The target is a carrier domain-containing protein from *Anaerobiospirillum thomasii*, a member of a family of small helical domains that carry reaction intermediates on a flexible arm. Its sequence is: MEIKNFISFLEDFLRSFCDDESIKLDENTTLSELPEWSSMALVSSLTTIQSNFNVVADLDKVYSAITVGDLYKAFQ

The binder is a helical miniprotein of 87 residues, and it started from this sequence: SEEARRSSDVFLANLGKAAEIIDRFEAGEDADRLIEELDVLEQPPDAPPAIYDTRAMVRDVLDGLKRGDPKARLTKRSVREYLRASQ

The predicted pose of the binder on its target:
Amino acid sequence: MEIKNFISFLEDFLRSFCDDESIKLDENTTLSELPEWSSMALVSSLTTIQSNFNVVADLDKVYSAITVGDLYKAFQ
Amino acid sequence: SEEARRSSDVFLANLGKAAEIIDRFEAGEDADRLIEELDVLEQPPDAPPAIYDTRAMVRDVLDGLKRGDPKARLTKRSVREYLRASQ
Repeated sequence: MEIKNFISFLEDFLRSFCDDESIKLDENTTLSELPEWSSMALVSSLTTIQSNFNVVADLDKVYSAITVGDLYKAFQ
Repeated sequence: SEEARRSSDVFLANLGKAAEIIDRFEAGEDADRLIEELDVLEQPPDAPPAIYDTRAMVRDVLDGLKRGDPKARLTKRSVREYLRASQ
């Protein structure tokens, strides 16, 4: 899974899930700064990413993630 | 790290409880009573922002299910799928 494909997928997912087409992501985006980043968005995004890219998230790394780039590393 | 592993263990246990609560709600149990059971859930030891709060997530899911909100239905399915995949 390439990071640009991950970011594009997560951006599209969040825009749809949060009903907010203004959401823009890059690897330096801080997850806690996203105003509609919620527990529902978190749980739903993890399973959707795992299914779409056929990968498994490392929850220890998810809990340590500050940025979108950090979150990407949890799926490596 | 030991703290990250402890946090992920607590998070998974809380998702298990969340799935149970959602199932009981759909079986007809009272939402207010079910949410009271969540008040005793342990927070992860290195808890990040409120987005990792399972209690808030379940409250939002139950409210959404009452309204037929497709986001709540997706989250319900995602909780179940995540638990299955982690076994």

No binding was measured here: the structures, and every effect described below, are what a structure prediction model computed.

In the starting model, the binder met the target with its first, third and fourth helices and with the loop leading into the third. On helix 1, S7 lay against the target's Y63, while S8 and L12 rested on its L59, S8 also hydrogen-bonding to its D60. In the loop, P44, P48 and Y52 gathered around the target's Y63, and I51 sat by its W37 and S38. M57 and V61 on helix 3 covered the target's M40. Helix 4 ran along a largely greasy strip, with L74 on the target's F13 and F17, S78 on its V43 and T47, and Y82 on its L46 and L59. Each variant below is compared with the running best, which at first is this design.

The first variant carried A4D, near the start of helix 1. A4 only grazed the target's D60 and S64. The variant ranked about level with the running best, which stayed as it was. D4 made equally light contact with the target's D60, Y63 and S64. An acid gains little beside another acid, which may be why the extra reach brought no predicted benefit.

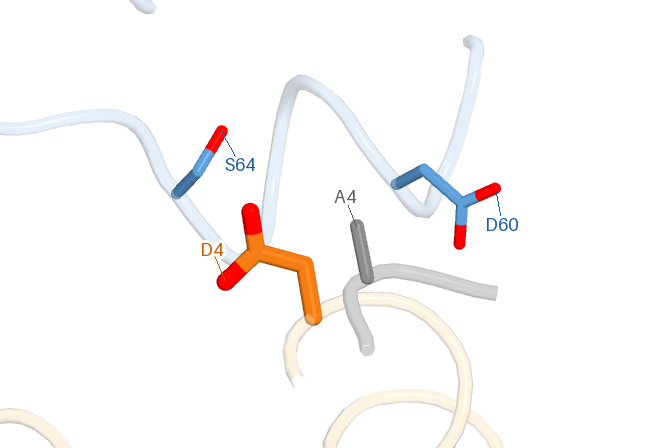
Close-up of A4D, with the old side chain in gray, the new one in orange, and the target's D60 and S64 in blue. Each close-up shows one of several predicted models, with close polar atoms joined by dashes; the text follows the consensus of the predictions, so the two can differ.

The second variant changed L15, further along helix 1, to glutamine (L15Q). L15 made slight contact with the target's V43. The variant ranked lower, and the mutation was dropped. The model could not place Q15 with confidence, so its contacts say little. A plausible reason is that a polar side chain is a poor substitute for a greasy one near a valine.

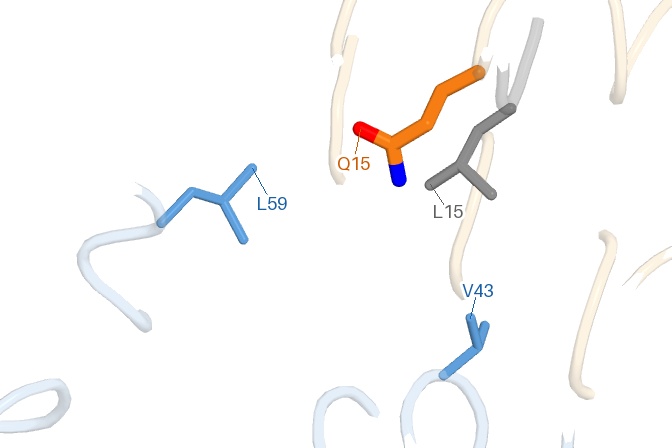
Close-up of L15Q, the variant laid onto the earlier design's pose, with the target's V43 and L59.

The third variant was Y82F, on helix 4. This mutation removes a hydroxyl group and keeps the ring. Y82 lay against the target's L46 and L59, with no hydrogen bond to the target. The variant came out ahead in the prediction, and F82 was carried forward. F82 kept both contacts and added the target's Q50, although I51 lost its backbone hydrogen bond to the target's S39. The likely reason is that a hydroxyl without a partner is costly to bury against leucines.

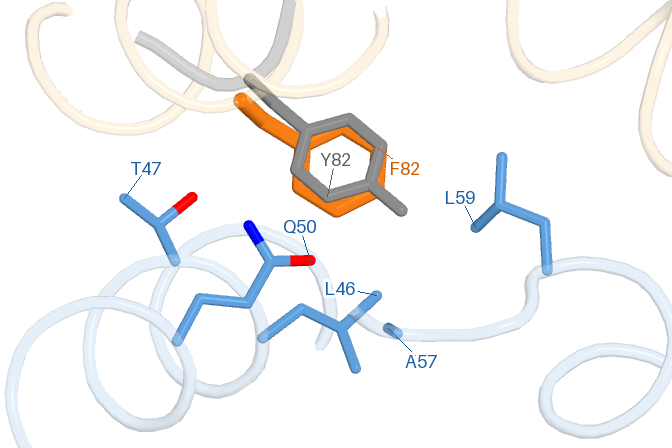
Close-up of Y82F, with the target's L46, T47, Q50, A57 and L59.

T75V came next, also on helix 4. T75 packed against the target's M40 and hydrogen-bonded to its S44. Predicted affinity was essentially unchanged, and T75 was kept. V75 gave up the hydrogen bond but touched the target's F17 as well as M40, and the binder's K71 also moved onto M40. The added greasy contact may have offset the lost polar one.

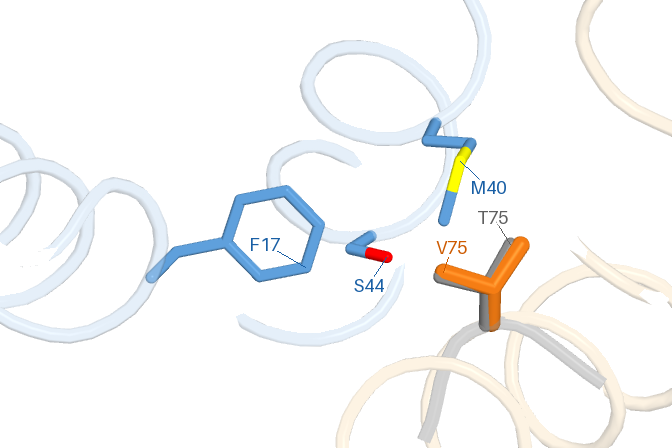
Close-up of T75V, with the target's F17, M40 and S44.

The following variant joined two mutations, I51F + L74R. In the running best, I51 in the loop touched the target's W37, and L74 on helix 4 touched its F13 and F17. The pair performed on a par with the running best, which was retained. F51 still packed on W37, and its backbone hydrogen-bonded to the target's S39. R74 kept F17 but lost F13, while S78 gained a hydrogen bond to the target's S44. Gains and losses may have cancelled, but the pair cannot show what either mutation did alone.

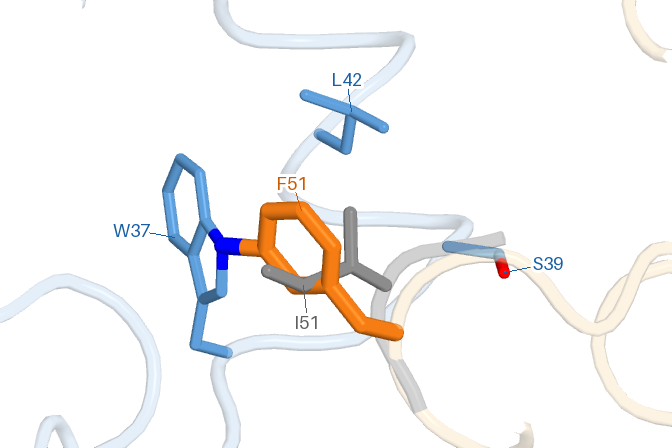
Close-up of I51F, with the target's W37, S39 and L42.

S7R put a long, positively charged side chain on helix 1, where S7 had rested on the target's Y63. The variant was predicted to bind about as well as the running best, and S7 stayed. R7 kept its contact with Y63 and formed a salt bridge with the target's D60, but the neighboring S8 lost its own hydrogen bond to that same aspartate. One polar contact seems to have replaced another, with little net gain.

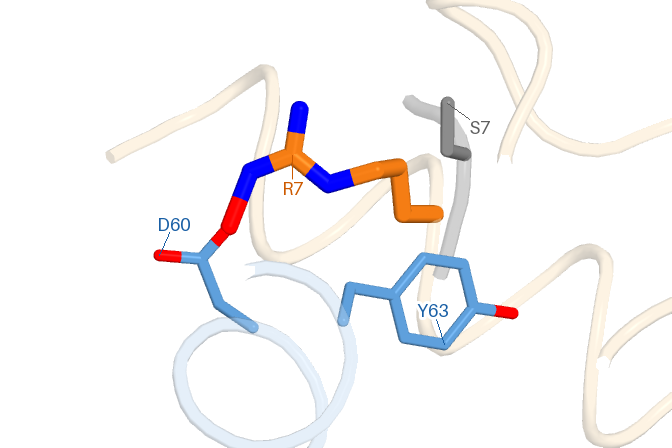
Close-up of S7R, with the target's D60 and Y63.

M57E changed a residue on helix 3. M57 packed against the target's S39 and M40. The mutation was predicted to diminish binding, and M57 was retained. E57 actually made more contacts of its own, with hydrogen bonds to the target's S38 and to the backbone of S39 and M40. Around it, however, Y52 lost the target's L42, and the binder's own D60 and V61 both lost M40, while F11 and F82 picked up new contacts, including the target's V43. A charged group probably suits the surroundings of a methionine less well than a greasy one.

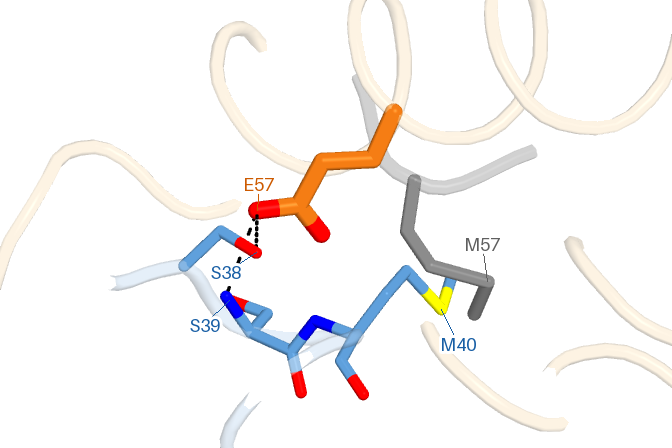
Close-up of M57E, with the target's S38, S39 and M40.

S86N lay close to the end of helix 4, where S86 had no steady contact with the target. This variant outperformed the running best in silico, and N86 was carried forward. N86 formed a hydrogen bond to the target's Q50. The longer amide side chain probably reached a polar partner that serine could not.

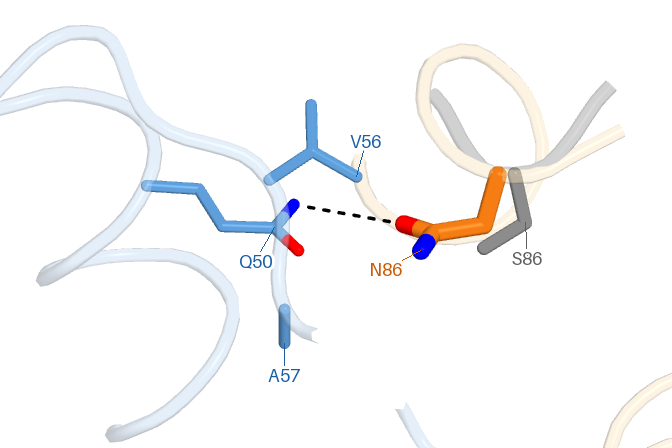
Close-up of S86N, with the target's Q50, V56 and A57.

A4Y returned to the start of helix 1, where A4 still only brushed the target's D60. The outcome was again about even, and A4 stayed. Y4 packed against the target's D60, Y63 and S64, far more contact than alanine had made. The contacts do not explain why this brought no predicted gain.

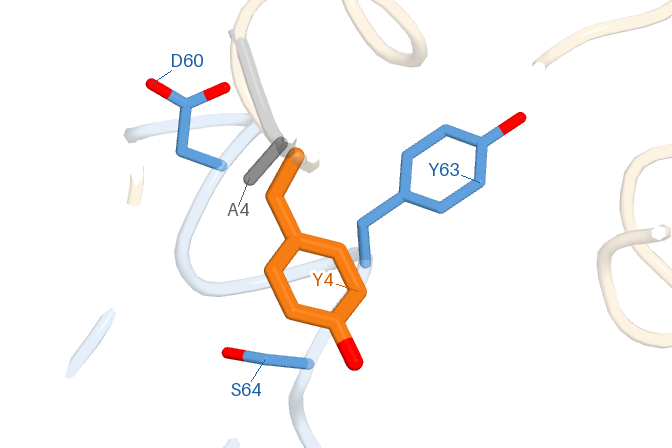
Close-up of A4Y, with the target's D60, Y63 and S64.

Two mutations were then made together, S7A + I51V. S7 touched the target's Y63, and I51 its W37. The double variant ranked higher, and both mutations were carried forward. A7 kept the contact with Y63, while V51, though smaller than isoleucine, touched the target's W37, S38 and L42. Valine may simply fit this part of the loop better, but nothing here separates its share from that of A7.

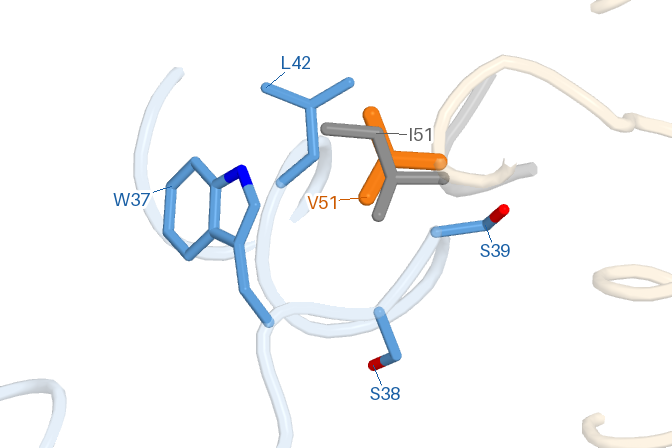
Close-up of I51V, with the target's W37, S38, S39 and L42.

A50V + Y52F altered the residues on either side of V51. A50 barely met the target's S39. Y52 packed on the target's L42 and Y63, and its side chain hydrogen-bonded to the backbone of V62. The variant fell behind the running best in the prediction, and neither mutation was kept. V50 now occupied the target's V62 and Y63, while F52 lay on its S39, L42 and V43, without the hydrogen bond. Elsewhere, V51 lost S38, F11 gained the target's L59 and Y63, and K71 formed a salt bridge with its D19. Losing the tyrosine's hydrogen bond is a likely cost, though A50V may have contributed.

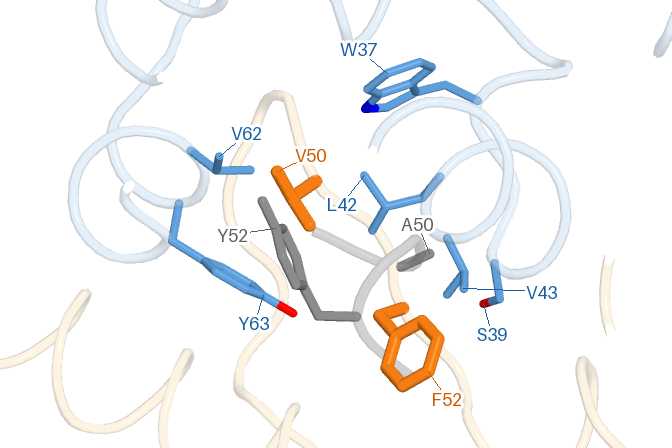
Close-up of Y52F and A50V, with the target's W37, S39, L42, V43, V62 and Y63.

V51F + S78E combined a larger loop residue with an acid on helix 4. V51 touched the target's W37, S38 and L42. S78 packed on the target's V43, S44 and T47, and its backbone hydrogen-bonded to T47. Predicted affinity was far lower, and the running best stood. F51 left W37 and S38 and lay on the target's L42 and V62. E78 kept the backbone hydrogen bond but lost V43. Y52 also lost Y63 and its hydrogen bond to V62, and L74 lost the target's F13, while L15 gained V43. A charge beside the greasy strip is one likely cost and a crowded loop another, and the pair does not separate them.

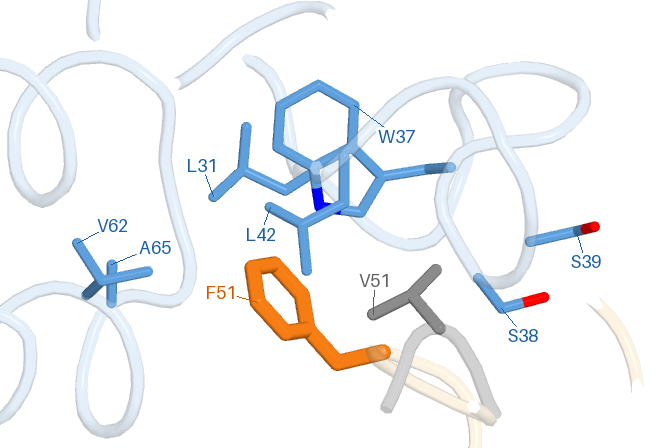
Close-up of V51F, with the target's L31, W37, S38, S39, L42, V62 and A65.

T75S took a single methyl group from helix 4. T75 packed on the target's M40 and hydrogen-bonded to its S44. The variant ranked far lower, and T75 was kept. S75 held both contacts; nearby, L74 lost the target's S44 and L15 gained its V43. These changes do not account for so large a drop. The missing methyl may matter, since valine, which has one, had ranked level at this position.

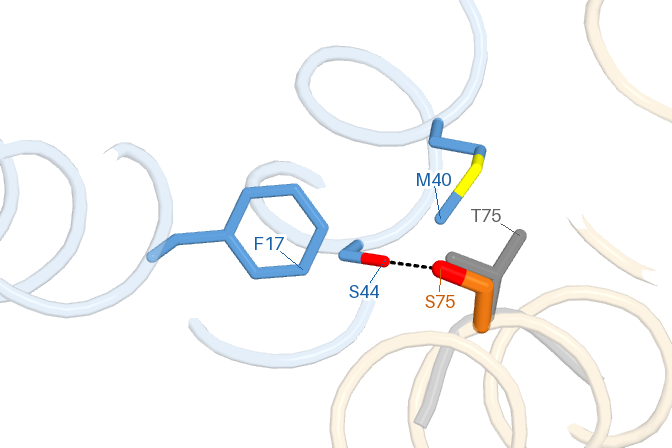
Close-up of T75S, with the target's F17, M40 and S44.

L12V + S78L shortened one greasy residue on helix 1 and added another on helix 4. L12 packed on the target's L59, and S78 on its V43, S44 and T47. This pair, too, was predicted to weaken binding greatly, and it was not carried forward. V12 only skimmed L59. L78 traded V43 for the target's T48, L74 lost its F13 and S44, and T75 lost its hydrogen bond to S44, while L15 gained V43 and K71 gained M40. The bulk of L78 may have disturbed its neighbors, but the shortened L12 could also have contributed.

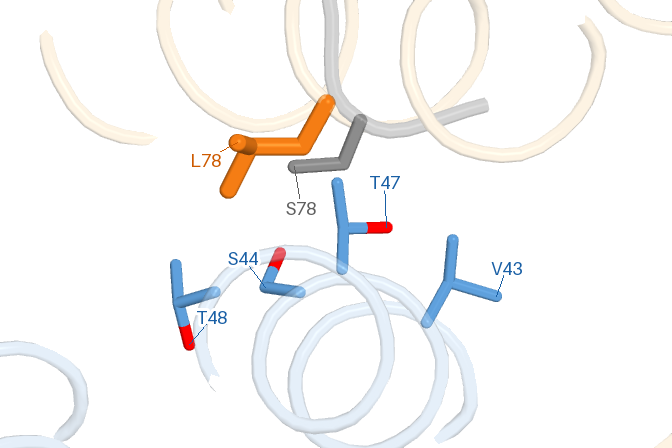
Close-up of S78L, with the target's V43, S44, T47 and T48.

F11W enlarged an aromatic residue on helix 1. F11 made only light contact with the target's L42 and V43. The variant was predicted to boost binding, and W11 joined the running best. W11 packed firmly on the target's L42 and L46, and V79 and F82 both gained its V43. In exchange, S8 lost its hydrogen bond to the target's D60, S78 lost V43, and N86 lost a hydrogen bond to the backbone of A57. The larger ring system probably covers more of the leucine surface, which would outweigh those losses.

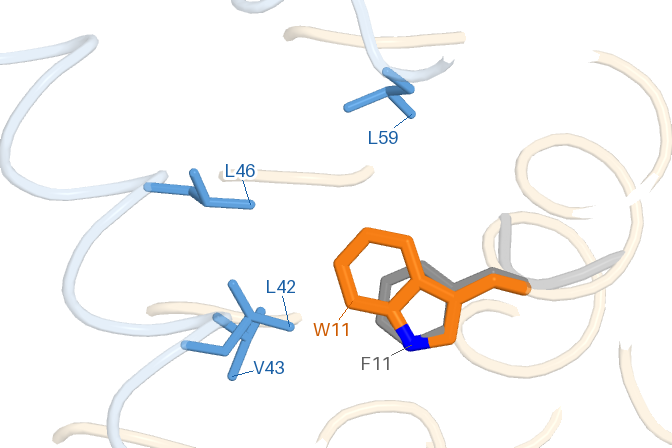
Close-up of F11W, with the target's L42, V43, L46 and L59.

K71E + F82W changed two positions on helix 4. K71 packed on the target's F17, and F82 on its V43, L46, Q50 and L59. The variant underperformed the running best by a wide margin in silico, and both mutations were dropped. E71 touched the target's F17 and M40. W82 gained T47 but lost V43, and N86 lost its hydrogen bond to Q50. S8 regained its hydrogen bond to D60, and S78 regained V43 while exchanging its backbone hydrogen bond to T47 for one from its side chain. The reversed charge and the bulkier ring are both possible causes, and the pair cannot divide the blame.

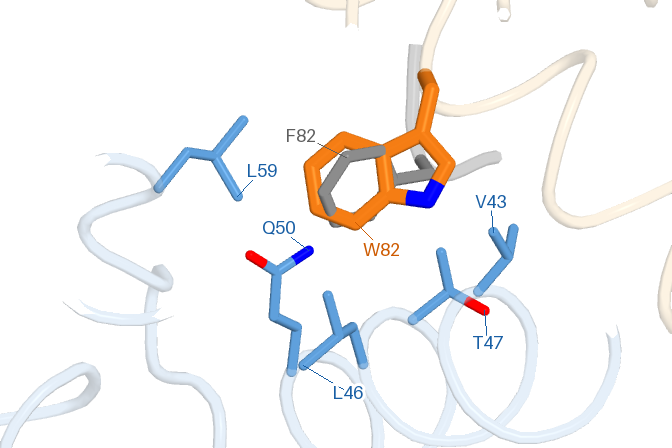
Close-up of F82W, with the target's V43, L46, T47, Q50 and L59.

V51F + S78E was then tried again, now with W11 in place. V51 touched the target's W37, S38 and L42; S78 packed on its S44 and T47, with the backbone hydrogen bond to T47. The pair again ranked far behind, and the running best was unchanged. This time F51 lay on the target's L31, S32, W37 and S38, and its backbone hydrogen-bonded to S39, as did those of A50 and D53. E78 kept its earlier contacts and added a hydrogen bond to the target's T48; L15 gained V43, and F82 lost it. Since F51 settled differently in the two backgrounds while E78 stayed in much the same place, the acid is a reasonable suspect, though not an isolated one.

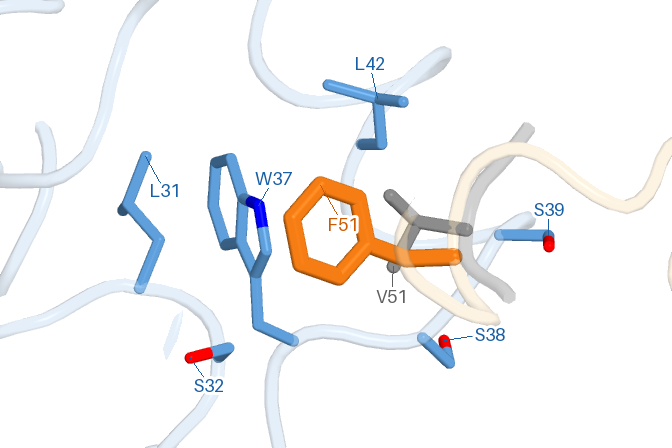
Close-up of V51F, with the target's L31, S32, W37, S38, S39 and L42.

The overall best design is therefore the one that carries S7A, F11W, I51V, Y82F and S86N, and it is predicted to bind far better than the starting design. Its sequence is: SEEARRASDVWLANLGKAAEIIDRFEAGEDADRLIEELDVLEQPPDAPPAVYDTRAMVRDVLDGLKRGDPKARLTKRSVREFLRANQ

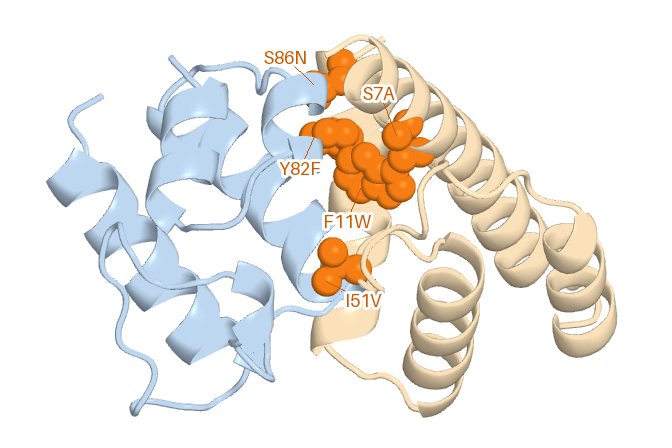
The whole final complex, with the target in pale blue, the binder in pale orange, and the side chains that differ from the start shown as orange spheres.

Taken together, the predictions favor a binder that covers the target's greasy strip, formed by L42, V43, L46 and L59, with well-fitted nonpolar side chains. Position 11 favored a large aromatic, with tryptophan ahead of phenylalanine. Position 82 favored phenylalanine over tyrosine; tryptophan there was tried only alongside K71E, so its poor showing remains ambiguous. Leucine is the safer choice at 15, and probably at 12, where valine was tested only as part of a pair.

Around the target's M40 and S44, methionine at 57 was preferred to glutamate, and position 75 seems to want a side chain with a methyl group: threonine and valine ranked level, serine far lower. Position 78 is best left as a small serine, since both glutamate and leucine appeared only in variants that ranked much lower, though always with a partner mutation. In the loop, valine at 51 looks suitable by the target's W37, but its gain came together with S7A. Phenylalanine there was neutral in one pair and accompanied large losses in two others. Tyrosine at 52 is worth keeping for its hydrogen bond to the backbone of V62.

Polar groups helped where they found a partner at the rim, as N86 did with the target's Q50. More contact was not enough in itself: at positions 4 and 7, larger or charged side chains reached the target's D60 and Y63 without any predicted gain. The main things to avoid are acids facing the greasy strip or M40, extra bulk where a small residue already fits, and the loss of a hydrogen bond that nothing replaces.